Q: The target is the DUF7716 domain-containing protein from Vibrio nigripulchritudo.

Target sequence: MNAREYFGEPCCLSEWIARCRHADDGGTRWLVFADPSGQTPVQLDTVLFPLLDAAGDLSDEEYDAFENSLNAQEYSYYLSTDQIEDVIHNRDMQKPGGTLDDYVVALNHYFHHDAFLCL

Starting minibinder sequence: SEEEEIEKAIEKIERMFQEIAEQGKLSADNMREKNRLRFLLFRAINRDDDEALYRVFEMVKELKEEVKRAKEAAQ

Computed backbone of the complex, before any changes:
Amino acid sequence: MNAREYFGEPCCLSEWIARCRHADDGGTRWLVFADPSGQTPVQLDTVLFPLLDAAGDLSDEEYDAFENSLNAQEYSYYLSTDQIEDVIHNRDMQKPGGTLDDYVVALNHYFHHDAFLCL
Amino acid sequence: SEEEEIEKAIEKIERMFQEIAEQGKLSADNMREKNRLRFLLFRAINRDDDEALYRVFEMVKELKEEVKRAKEAAQ
């Protein structure tokens, strides 16, 4: 099992933010990133890979192998595209006109605290 | 109904994630486990896999207790 076979086309976080602001693709993707330290900061230029739908269709045994491969290659789960969209909308509802830097701060707060950033 | 029970289970899982975060900064290992469990929750929901959902429930509950014990031991 090679977990990267289940990775879709990546882009940096800044592009994911732009896509999620306007995206209506009919499907949610969970994002993963290279995290060899276990504490790699996620920034606007961090490359994030979406997991393909085929990863969701794995049997339990195949998923265990997938996860072992993911961990051995030092990839970590970030957020889903739905979560990114929700964080962006929540931040803008509090204070319109957010920048990419404002969004990355809000996203990382959500990632670490499982709660929206209160401005 | 069964659908109401599933929705309640998901709500309880989400509350447990928030309770875990309220304990303070997580260790790298606990953070990695939390993120893994969030993905497993997402997978269970997308597959309509109730058995997996209840396994995730128990795993999140175990993580919550582990984080609570680690915080108490550090005090």
């Amino acid at each position: 099992m090679n977990a990267r076979e289940y990775f879709g086309e990546p882009c940096c976080l800044s592009e994911w933010i732009a896509r999620c602001r306007h995206a209506d693709d009919g499907g949610t993707r969970w994002l993963v990133f290279a995290d060899p330290s276990g504490q790699t900061p996620v920034q606007l230029d961090t490359v994030l890979f979406p997991l393909l739908d085929a990863a969701g269709d794995l049997s339990d045994e195949e998923y265990d192998a997938f996860e072992n491969s993911l961990n051995a290659q030092e990839y970590s789960y970030y957020l889903s595209t739905d979560q990114i969209e929700d964080v962006i909308h929540n931040r803008d509802m509090q204070k319109p006109g957010g920048t990419l830097d404002d969004y990355v701060v809000a996203l990382n707060h959500y990632f670490h605290h499982d709660a929206f950033l209160c401005l | 109904s069964e659908e109401e029970e599933i929705e309640k289970a998901i709500e309880k899982i989400e509350r447990m994630f928030q309770e875990i975060a309220e304990q303070g900064k997580l260790s790298a290992d606990n953070m990695r486990e939390k993120n893994r469990l969030r993905f497993l929750l997402f997978r269970a929901i997308n597959r309509d896999d109730d058995e997996a959902l209840y396994r995730v429930f128990e795993m999140v509950k175990e993580l919550k207790e582990e984080v609570k014990r680690a915080k108490e031991a550090a005090q």

A: All structures and effects on binding here are computed, not measured, and reflect a structure prediction model's assessment of the interface.

Q: What does K25E do, in a loop of the binder?

A: It is predicted to be harmless, with no real gain. K25 has no consistent partner, and the glutamate only grazes target Q39, which may be why reversing the charge matters little. The starting design stays.

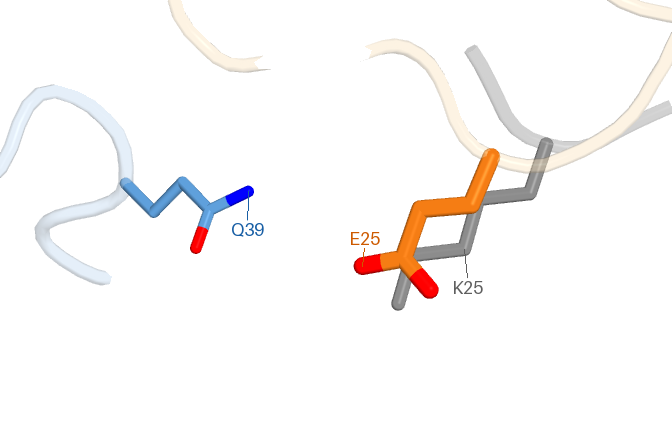
Binder K25E near target Q39, with the old side chain in gray, the new one in orange and the target in blue. In every panel, a dashed line is a polar contact in that particular model; a bond that most other predictions lack is treated as absent in the text.

Q: What about K34R/F42V, both in binder helix 2?

A: This variant is expected to reduce affinity and is dropped. Arginine keeps the lysine's hydrogen bond to the target F111 backbone and its salt bridge with target D114, but leans on target H112 instead of D114. Valine still meets target W30 but loses target T28. Elsewhere, new backbone hydrogen bonds form, while binder M31 and R38 lose packing. Neither substitution can be blamed alone.

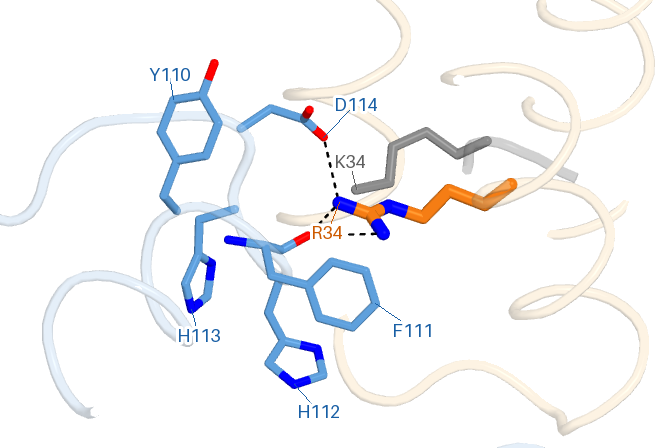
Binder K34R with target Y110, F111, H112, H113 and D114.

Q: And F17Q/A21Q, in helix 1?

A: The pair is predicted to bind more weakly. Binder F17 rests against target D114, which Q17 hardly reaches. Q21 adds target H112 to the alanine's contact with H113, and binder Q18 and R38 gain hydrogen bonds to the target backbone. Lost aromatic packing may outweigh these additions, though the two substitutions are not separated.

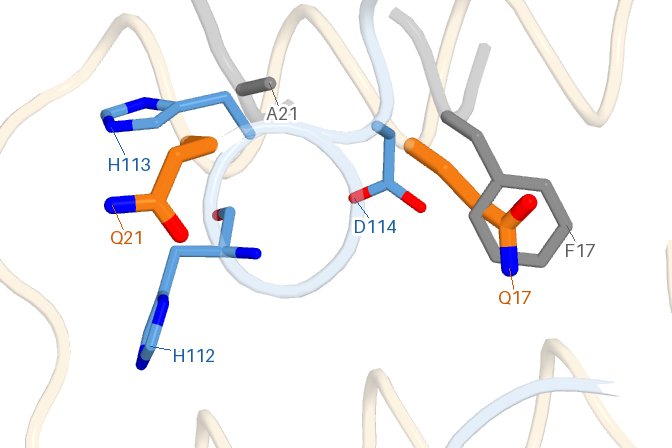
Binder F17Q/A21Q with target H112, H113 and D114.

Q: How does R43Y fare, in helix 2?

A: It is predicted to be harmful. The arginine forms a salt bridge with target D60, donates a hydrogen bond to the target L58 backbone and lies against target Y63. Tyrosine trades all this for contact with target G56. A neutral, rigid ring seems a poor replacement for a flexible cation beside an acidic residue.

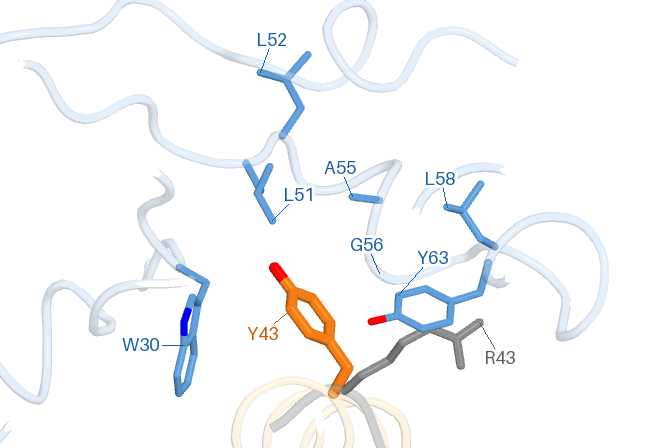
Binder R43Y among target residues including G56, L58 and Y63.

Q: What happens with R43P at the same position?

A: Proline is predicted to be severely damaging. The binder cannot be placed reliably on the target, so its new contacts are unknown. Proline cannot supply the arginine's charge or hydrogen bond, and having no backbone amide hydrogen, it probably disturbs helix 2 as well.

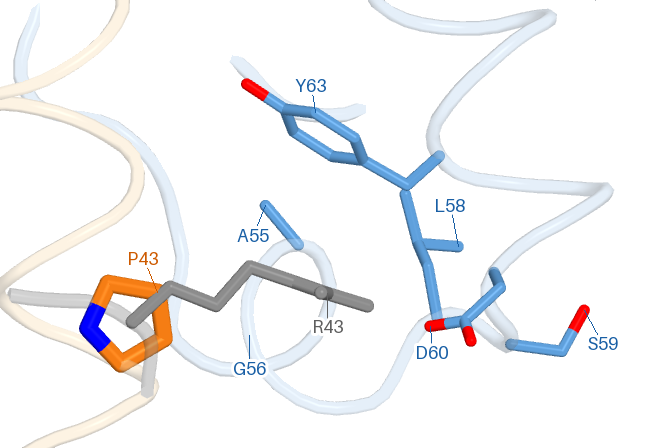
Binder R43P laid onto the earlier design's pose, with target G56, L58, D60 and Y63.

Q: What comes of K34N/F42Y?

A: Much weaker binding is predicted, with no dependable bound arrangement to inspect. Asparagine lacks the reach and charge that pair the lysine with target D114, while tyrosine adds a hydroxyl where the phenylalanine meets target T28 and W30. Either or both could be responsible.

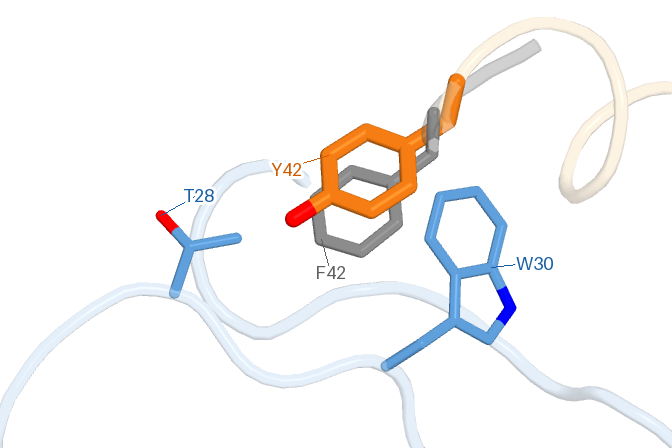
Binder F42Y with target T28 and W30.

Q: What is the effect of N35A, also in helix 2?

A: It is expected to enhance affinity greatly, and this becomes the best design so far. The asparagine touches target F111, whereas alanine nestles against both Y77 and F111. Binder K34 also gains a hydrogen bond to the target H112 backbone. A methyl group likely suits this aromatic patch better than an amide that must shed water, and alanine also favors helices.

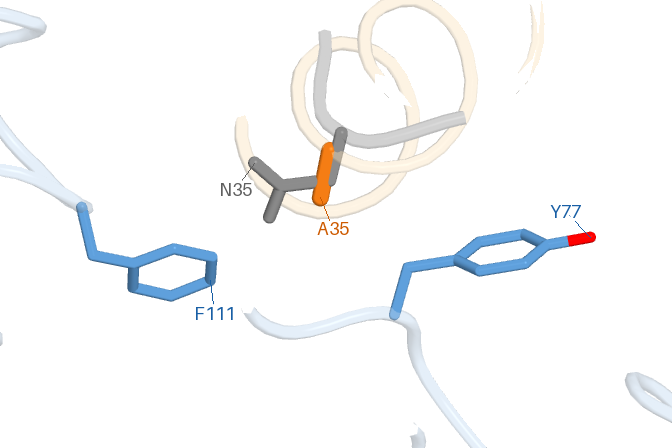
Binder N35A with target Y77 and F111.

Q: With A35 in place, what does A21G/R38K do?

A: It is predicted to be tolerated, without improvement, and is not kept. In helix 1, glycine replaces the alanine's packing against target H113 with a backbone hydrogen bond to that residue. In helix 2, lysine preserves the arginine's contact with target W30 and salt bridge to target D114, suggesting that either long cation can serve.

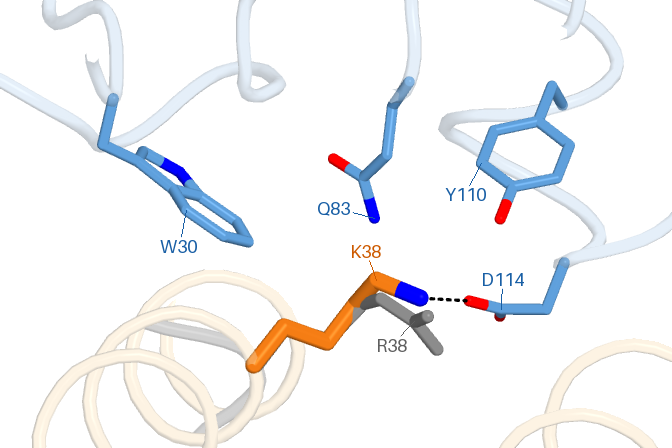
Binder R38K with target W30, Q83, Y110 and D114.

Q: And R38W/R43Y?

A: A large loss of affinity is expected, and the binder's position becomes too uncertain to describe contacts. The substitutions remove the charges that pair with target D114 and D60, putting bulky rings in their place. R43Y is already unfavorable alone in the starting design, but the share due to R38W is unknown.

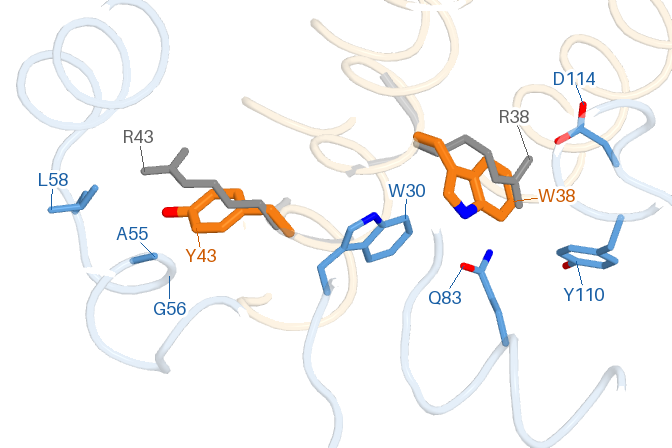
Binder R38W/R43Y laid onto the earlier design's pose, with target residues including W30, L58 and D114.

Q: How about A21G/M31L, spanning helices 1 and 2?

A: This variant is predicted to bind more tightly and becomes the best design so far. G21 again makes a backbone hydrogen bond to target H113. Leucine covers target F111 and H112 as methionine does, while binder K34 loses its hydrogen bond to H112. These contacts do not readily explain the gain. The less flexible leucine may pay a smaller price for being held in place, but neither substitution appears alone, so the credit belongs to the pair.

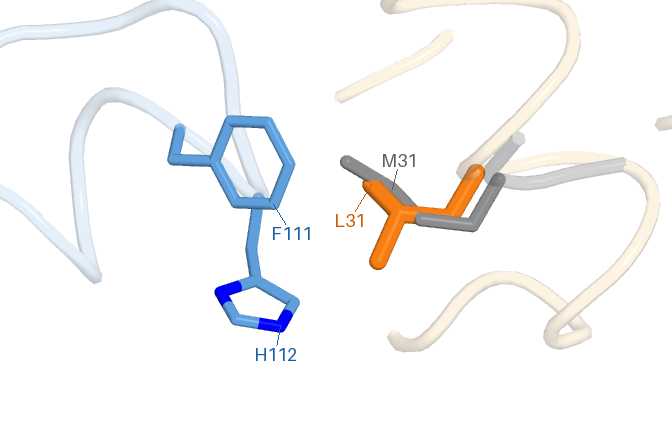
Binder M31L with target F111 and H112.

Q: Building on that, what does N46K/D50H change?

A: Predicted affinity stays about level, so neither is carried forward. In helix 2, N46 has no regular partner, whereas lysine reaches target D53 to form a salt bridge. Position 50, in helix 3, makes no lasting contact before or after. The new ion pair may be too exposed to water to add much.

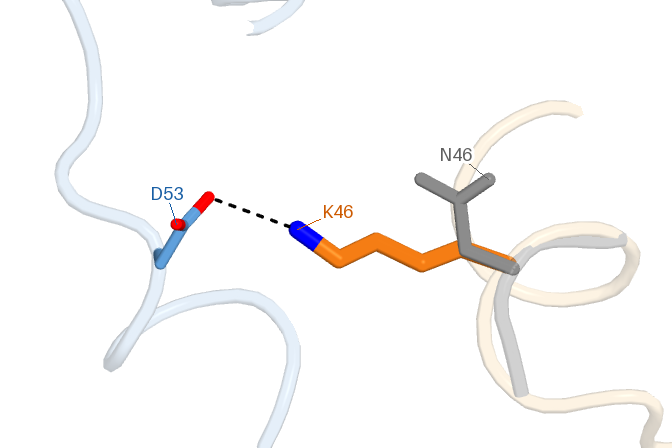
Binder N46K with target D53.

Q: What follows from R36N, in helix 2?

A: It is predicted to be very harmful. Arginine lies along target E67 and Y77 and forms a salt bridge with E67. Asparagine still touches Y77 and makes hydrogen bonds to target Y63 and E67, but these apparently cannot replace the charge pairing. Binder A28 gains contact with target G38, while binder L31 and A35 lose target H112 and F111 respectively, hinting that the helix sits differently.

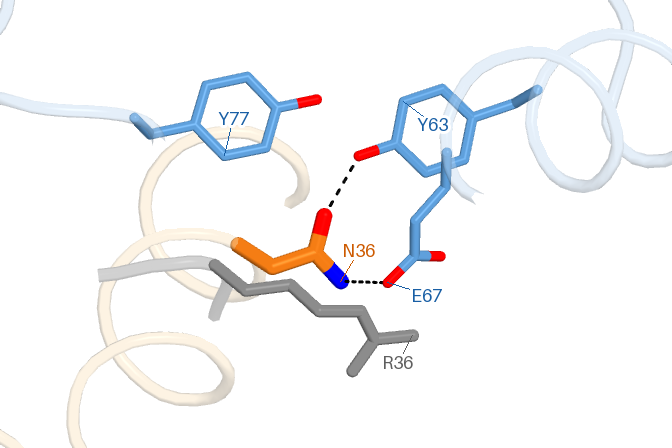
Binder R36N with target Y63, E67 and Y77.

Q: What about E4A, early in helix 1?

A: The substitution is predicted to be harmless but brings no advantage, and E4 stays. Neither glutamate nor alanine engages the target, which fits a position away from the interface.

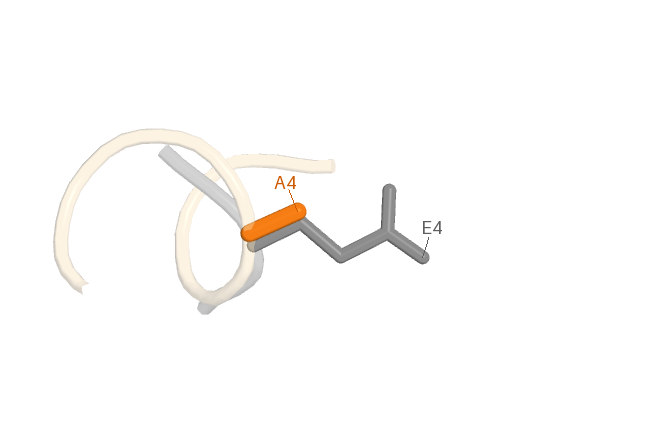
Binder E4A, with no target residue near enough to draw.

Q: How does A35E/F39V turn out, in helix 2?

A: It is expected to reduce affinity sharply. Glutamate keeps the contact with target F111, loses target Y77 and brings a negative charge near target D114. The phenylalanine spans target W30, L51, Y63 and Y77, whereas valine reaches only W30 and Y77. Binder L31 also loses target H112. Both repulsion and an underfilled hydrophobic site are plausible causes, and this variant cannot distinguish them.

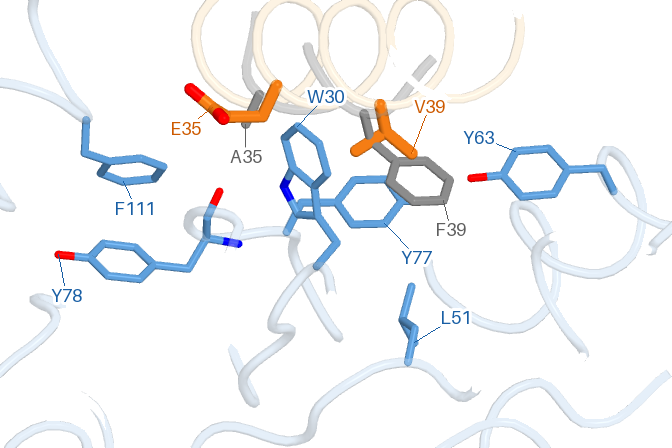
Binder A35E/F39V with target W30, L51, Y63, Y77, Y78 and F111.

Q: And Q18R, in helix 1?

A: Arginine is predicted to be tolerated, with no gain to justify keeping it. Like glutamine, it merely brushes target H113 and D114. No salt bridge forms, so simply placing a cation near an acid seems insufficient.

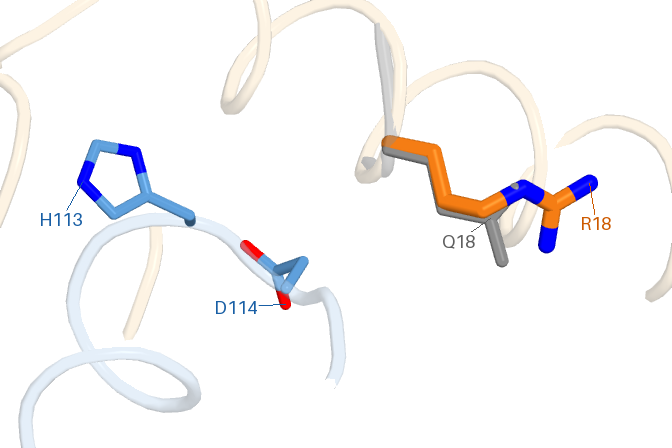
Binder Q18R with target H113 and D114.

Q: What does D50H do by itself?

A: It is expected to leave affinity essentially unchanged and is not adopted. Neither aspartate nor histidine holds a contact with the target from this helix 3 position, in keeping with the neutral result for N46K/D50H.

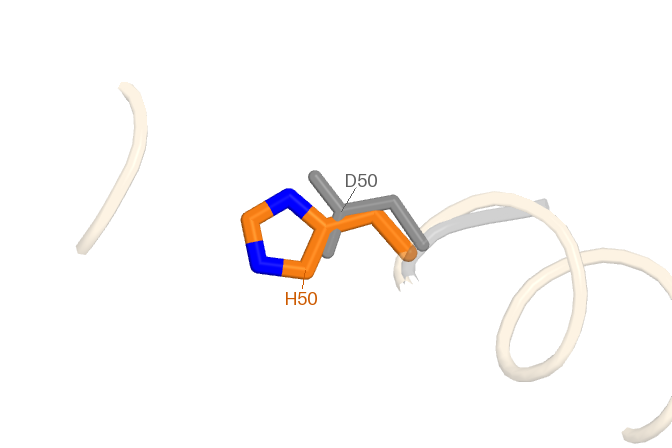
Binder D50H, with no target residue close enough to show.

Q: What is the outcome for F17W/N46K?

A: Weaker binding is predicted, so the pair is left out. Tryptophan sits against target D114 as phenylalanine does, and K46 forms a salt bridge that asparagine lacks, this time with target D57. Binder A28 gains contact with target G38, and binder K34 regains its hydrogen bond to target H112. These additions do not explain the decline. Since N46K is tolerated alongside D50H, suspicion falls on the larger ring, but F17W is never isolated.

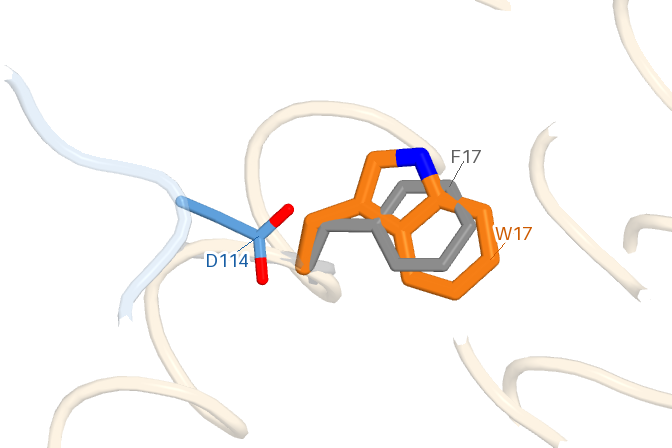
Binder F17W with target D114.

Q: Which design is best overall?

A: The one carrying A21G/M31L/N35A, which has a confidently modelled interface and is predicted to bind far more tightly than the start.

Final sequence: SEEEEIEKAIEKIERMFQEIGEQGKLSADNLREKARLRFLLFRAINRDDDEALYRVFEMVKELKEEVKRAKEAAQ

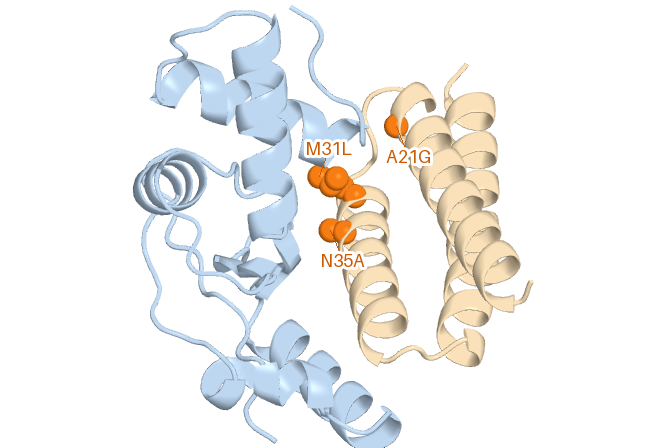
The whole final complex, with the target in pale blue, the binder in pale orange and the side chains that differ from the start as orange spheres.

Q: What does this target want from a binder?

A: The predictions favor a nonpolar face on helix 2, bordered by long, positively charged side chains. At its center, the ring of binder F39 spans target W30, L51, Y63 and Y77. Binder F42 covers target T28 and W30, and binder L40 meets target Y63. Position 35 favors a small nonpolar residue against target Y77 and F111, with alanine giving the clearest predicted gain. Binder G21 and L31 are favored together, beside the target stretch from F111 to H113.

Around that center, binder K34 and R38 pair with target D114, binder R36 with target E67, and binder R43 and R55 with target D60. Binder R47 adds hydrogen bonds to the target backbone at G56 and L58. The case for arginine is most direct at 36 and 43, while lysine appears acceptable at 38.

The predictions argue against neutralizing the salt-bridging residues or putting proline in helix 2. Paired substitutions also caution against shrinking F39 or F42, replacing F17, or placing an acid at 35. Charge changes at binder positions 4, 18, 25, 46 and 50 show no predicted benefit, so a close central fit with the existing salt bridges intact is favored over extra contacts at the rim.